Designing a helical minibinder for a peroxiredoxin

How can a small protein grip a surface where greasy side chains lie among charges and exposed backbone? Burying the nonpolar patches is favorable, but any polar group stripped of water needs a new partner. This is the problem posed by a site on a thioredoxin-dependent peroxiredoxin from Bacteroidota, approached here with a two-helix binder. All structures and binding effects below are inferred by computation, not observed in experiments.

Target sequence: MNRTILTSAALLLTAALASSQVKLGEKVPNFSAIDQDGDTWQLKKNLKSAKYLVLYFYPVAFTGGCTAQACSYRDQKGDLEAVGAQVAGISGDSPVTLKMFANEYRLNFTLLSDQTGDIADLFGVPRNEGGHIEKEIGGKTWDLERGTTIQRWTFILDRKGTLIYKDAEVDAAGDSNRVVDFLSTL

Starting binder: DLHEELSELMRRAIALERRIIRLMKSGKGDDADEEELRSLQEQYRETAQEFIALMERIREEAQQ

Predicted structure:
Amino acid sequence: MNRTILTSAALLLTAALASSQVKLGEKVPNFSAIDQDGDTWQLKKNLKSAKYLVLYFYPVAFTGGCTAQACSYRDQKGDLEAVGAQVAGISGDSPVTLKMFANEYRLNFTLLSDQTGDIADLFGVPRNEGGHIEKEIGGKTWDLERGTTIQRWTFILDRKGTLIYKDAEVDAAGDSNRVVDFLSTL
Amino acid sequence: DLHEELSELMRRAIALERRIIRLMKSGKGDDADEEELRSLQEQYRETAQEFIALMERIREEAQQ
């Protein structure tokens, strides 16, 4: 009967919404963010500084998986540079929280604050409401807020801002190795 | 009290980051906004260095 036509229209609408998100081979729109030092970071400017730009999203600074992922990227900086890549990590944590995170684990790359989730939304990365994480310093507990909780997805852009890699099922501990392996094939 | 001082530094840094974010979202970018942004970012950097140093001092003293 005629009810199947409505289902077909819904599928086309879903495909149209999916096509509005950045896809492999498409240019990522420019955006700005604040890094852990409080400085303005702009995509367009930073695309010029390396052959590739790795943008990895993660849920919460200081948690086990997120820490392992960040430390792996820190430790593989030499391998990433050898394949022409710069790295920025993106989460809904505040710049203050990211500064503490970078200091504690001696992270050697940019951390971007996406408290509103606008950057996650641009890339189509699922996110939930924010929350709190407790951090112990000298036997006292400090409460750190984040604006949104963003899923663990990794993207790579070329110098023109074209999306060349998308991983929506990231293994935190293995992520940086998979990125280096991928870029090594280019 | 070092913990009270740390709390004050952290609150100050958070207030500065909120002002920075709000100013960037204003979108005007005139000379007055650019000067205020630079001033706020300098204040944030100084405050962040202070709270990081104090955090490390508190951790070191607690390990004794």

Every change is made in the binder. Each mutant is built from and compared with the current lead, initially the starting design.

How should Y44M rank against the current lead? Prediction: far below it. In helix 2, Y44 hydrogen-bonds to the backbone of target Q36, P95 and V96 and lies against D37, G38, P95 and V96. Methionine keeps only P95, the binder shifts, and its E17 loses contact with target P95 and V96. The tyrosine may hold both helices in place.

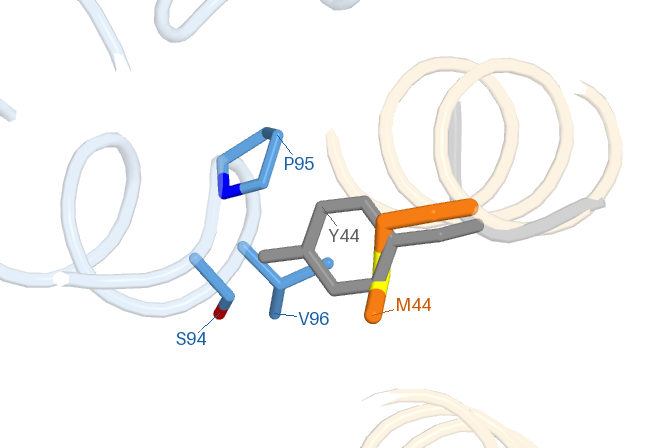
Y44M near target S94, P95 and V96, with the old side chain gray, the new one orange and target residues blue. In every panel, a dashed line is a polar contact in that particular model; the text counts only contacts that most of the models share.

Briefly, what does L6K+A13E+Y44M+Q49K do to binding? Prediction: impairs it severely. No reliable binding arrangement emerges. Charges replace helix 1 residues L6, which rests on target W142, and A13, which grazes target V96; Q49 has no steady partner. Y44M is damaging alone, so the other changes cannot be judged.

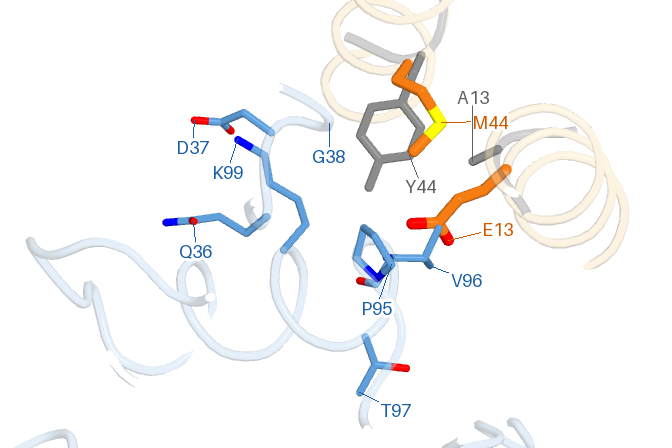
Y44M and A13E overlaid on the earlier pose, near target Q36, D37, G38, P95 and V96.

Is there any binding benefit from Y44S? Prediction: none, it is a major liability. Serine only brushes target P95, and the binder sits differently. It retains a hydroxyl but probably lacks the reach and packing surface of tyrosine.

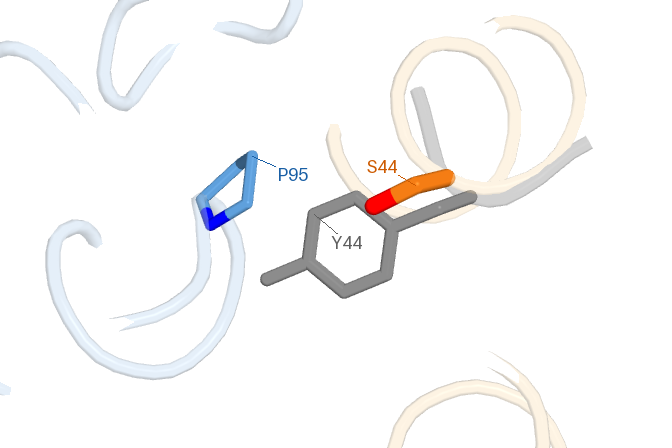
Y44S beside target P95, with the old binder overlaid on the new pose.

Where should H3R+E17K+A48S+A62G rank? Prediction: far below the current lead. The model cannot place this mutant with confidence. In the lead, H3 touches target K140 and W142, E17 hydrogen-bonds to S94 and the V96 backbone, A48 grazes K99, and A62 meets G138. The charge reversal at 17 is a suspect, but this mutant does not isolate it.

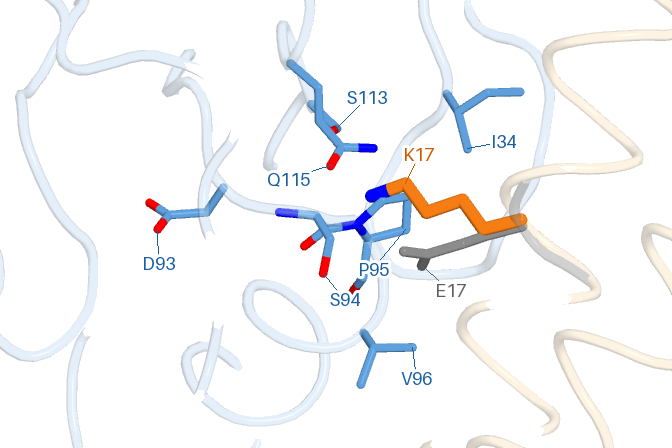
E17K overlaid on the earlier pose, near target S94, P95 and V96.

What does E17K alone do to binding? Prediction: impairs it severely. Again no dependable pose appears. From helix 1, glutamate accepts hydrogen bonds at the start of a target helix, where backbone NH groups tend to be exposed. Lysine's side chain cannot accept them, which likely explains the loss.

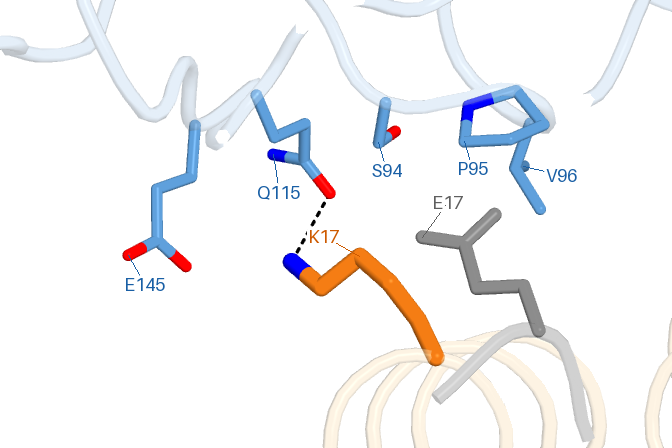
E17K near target S94, P95 and V96.

Does Y44L bring any benefit? Prediction: no, a heavy penalty. Leucine touches target G38 but makes none of tyrosine's hydrogen bonds. With methionine and serine also ranking poorly, the position seems to need ring and hydroxyl together.

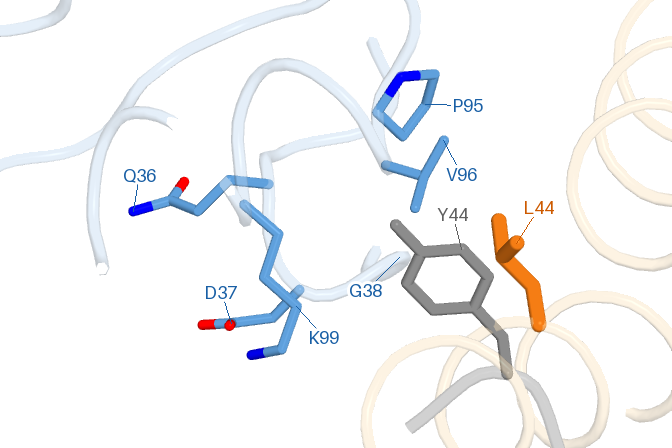
Y44L near target Q36, D37, G38, P95 and V96.

How should S7D rank against the current lead? Prediction: above it. This helix 1 position trades contact with target W142 for a salt bridge to K140, a plausible source of the gain. Packing also rearranges, with binder F51 reaching target W142 and leaving K99. S7D is carried forward.

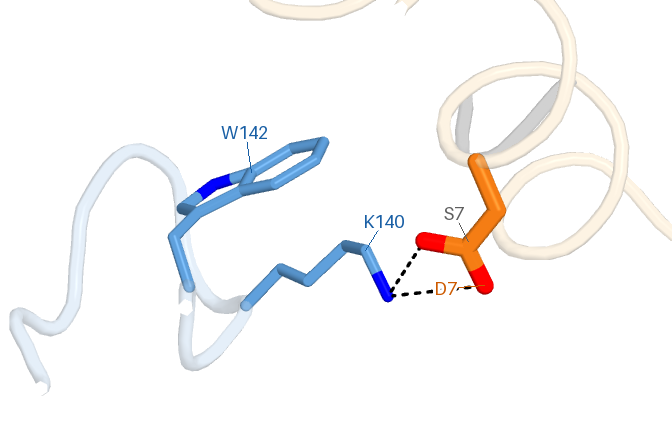
S7D beside target K140 and W142.

What is the effect of H3Y+M10F+R45K+A62K on binding? Prediction: it improves. In helix 1, F10 keeps methionine's contacts with target V96, M100 and W142 and adds L144. Y3 still touches target K140, K45 preserves the salt bridge to D39, and K62 just grazes G139. Fuller coverage of the nonpolar patch may help, though no change is tested alone. All four join the current lead.

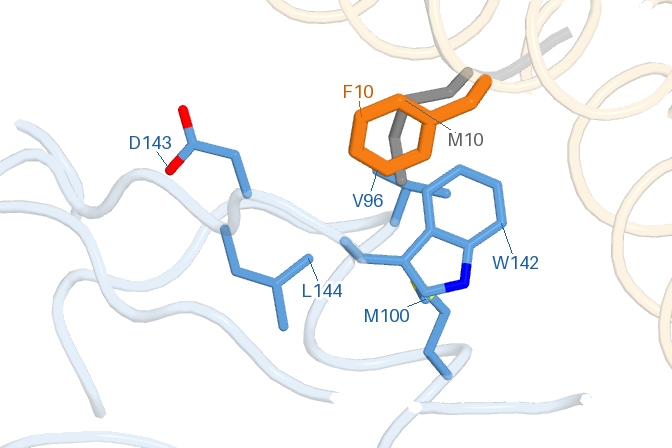
M10F near target V96, M100, W142 and L144.

Is anything gained from F10W+I20H+M24Y+E56T? Prediction: no, much is lost. W10 reaches the same target residues as phenylalanine, and H20 still meets I34. However, Y24 loses target I34, and T56, in helix 2, gives up the hydrogen bond to N103. Those losses or crowding by tryptophan could be responsible.

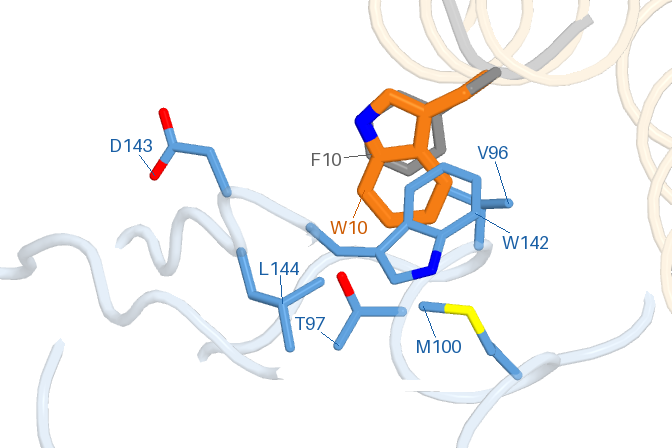
F10W near target V96, M100, W142 and L144.

Where should Y3D rank? Prediction: about level with the current lead. Aspartate loses tyrosine's contact with target K140 and forms no steady salt bridge, while binder L6 picks up K140. This position near the binder's tip appears tolerant. Y3 stays.

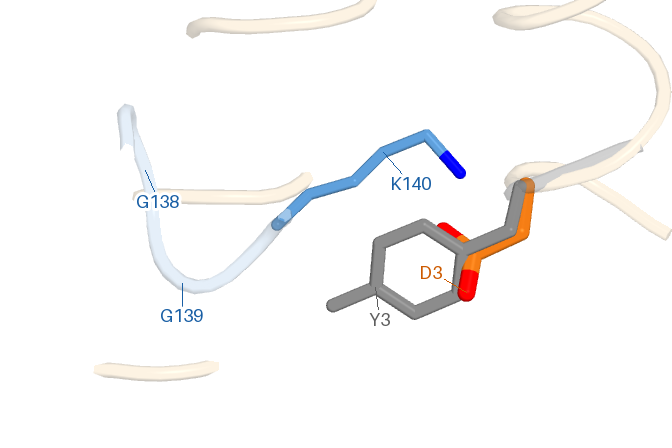
Y3D near target G138, G139 and K140.

Briefly, how does R59K affect binding? Prediction: no appreciable effect. Lysine keeps the salt bridge from helix 2 to target E104 and adds contact with G138. Either positive side chain seems to serve, and R59 is retained.

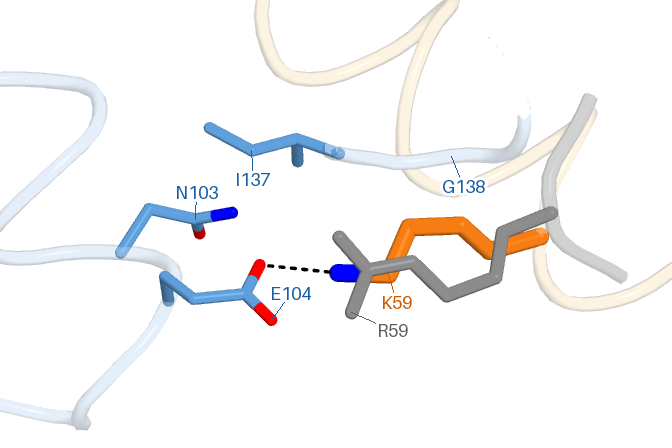
R59K near target E104 and G138.

Any benefit from I14N+M24L+K25A+Q41K? Prediction: none, it is a serious liability. In helix 1, N14 only skims target S94 and V96, L24 loses I34, and A25 gives up T116 and the salt bridge to D118. In helix 2, K41 keeps a hydrogen bond to target T40 but loses the one to the G38 backbone. The cost may be cumulative.

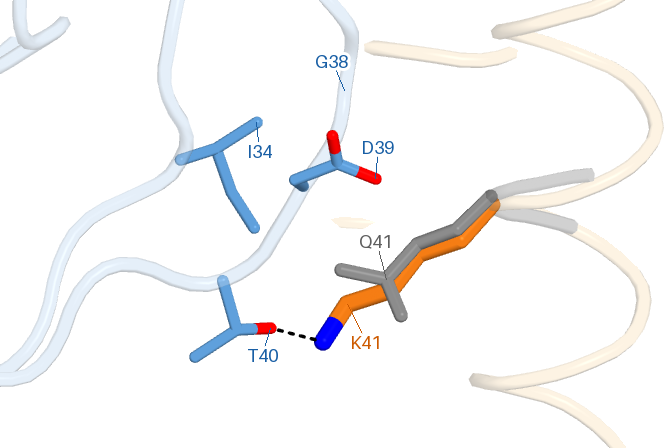
Q41K near target I34, G38 and T40.

How should I20M rank? Prediction: roughly level with the current lead. Methionine makes no steady contact where isoleucine touches target I34. That contact looks dispensable, perhaps because binder M24 also covers I34. The lead keeps I20.

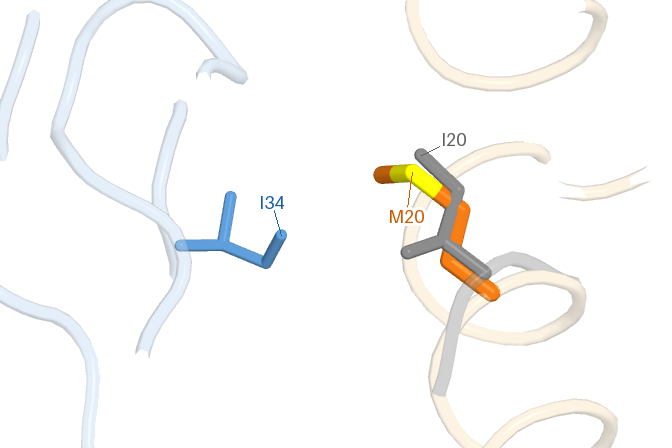
I20M beside target I34.

What does I14L do to binding? Prediction: little or nothing. Leucine sits against target V96 as isoleucine does, so the branching seems unimportant. Binder R18 loses its salt bridge to target E145 at no evident cost. I14 remains.

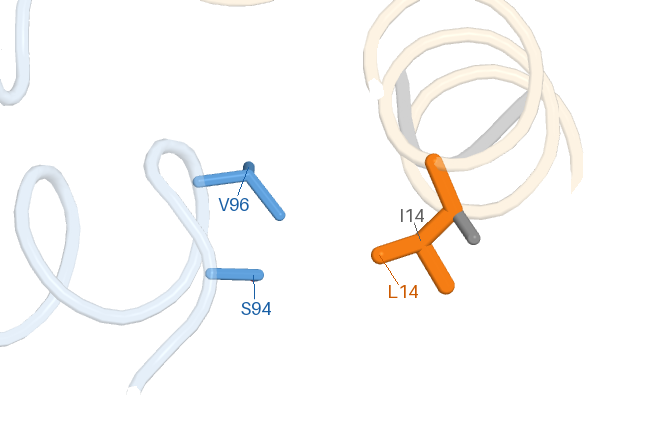
I14L near target S94 and V96.

Is there a benefit from L6Y+F10M+F51M+E56S? Prediction: no, a large penalty. Y6 still meets target W142, but M10 loses L144, M51 keeps V96 while losing M100 and W142, and S56 loses N103. Removing both phenylalanines plausibly thins the nonpolar core of the interface, although the changes cannot be separated.

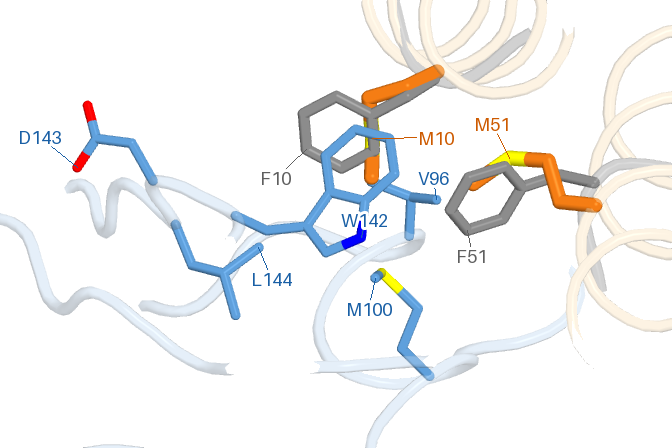
F10M and F51M near target V96, M100, W142 and L144.

How should Y3L+R18F+Q41Y+E56D rank against the current lead? Prediction: far below it. L3 loses target K140, F18 loses E145, Y41 forfeits the hydrogen bonds to G38 and T40, and D56 scarcely reaches N103. The binder shifts, and its I20 and M24 leave target I34. Earlier mutants tolerate losing the contacts at 3 and 18, so suspicion leans toward 41 and 56.

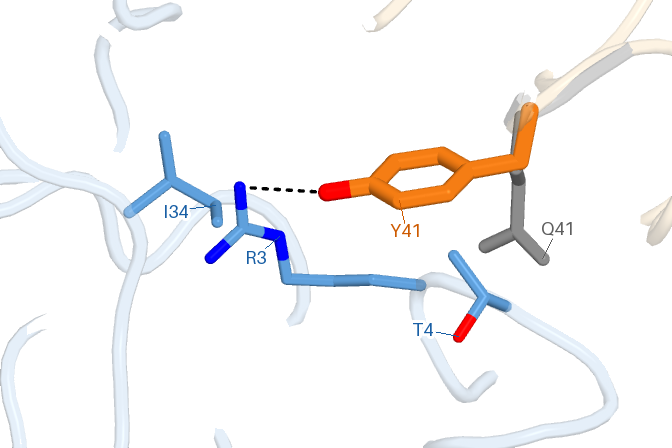
Q41Y near the target's R3, T4 and I34, with the old binder overlaid on the new pose.

The best design overall carries H3Y+S7D+M10F+R45K+A62K. It is predicted to bind far better than the start, with a confidently modelled interface.

Final binder: DLYEELDELFRRAIALERRIIRLMKSGKGDDADEEELRSLQEQYKETAQEFIALMERIREEKQQ

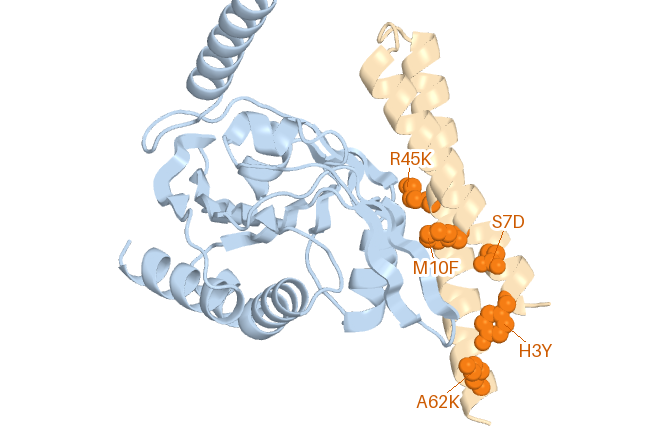
The final complex, with the target pale blue, the binder pale orange and side chains that differ from the start as orange spheres.

The predictions most clearly favor tyrosine at binder position 44, bonding to the target backbone at Q36, P95 and V96, and glutamate at 17, accepting hydrogen bonds from target S94 and V96. They also favor aspartate at 7, opposite target K140. Evidence from combined changes supports phenylalanines at 10 and 51 over the target's V96, M100 and W142 patch. More tentatively, it supports keeping binder M24 against target I34, K25 opposite D118, Q41 beside G38 and T40, and E56 within reach of N103.

Binder positions 3 and 20 allow some freedom, 14 accepts isoleucine or leucine, and 59 accepts arginine or lysine. The predictions advise against a positive charge at 17, a smaller or nonaromatic residue at 44, and giving up several hydrogen bonds and packing contacts at once.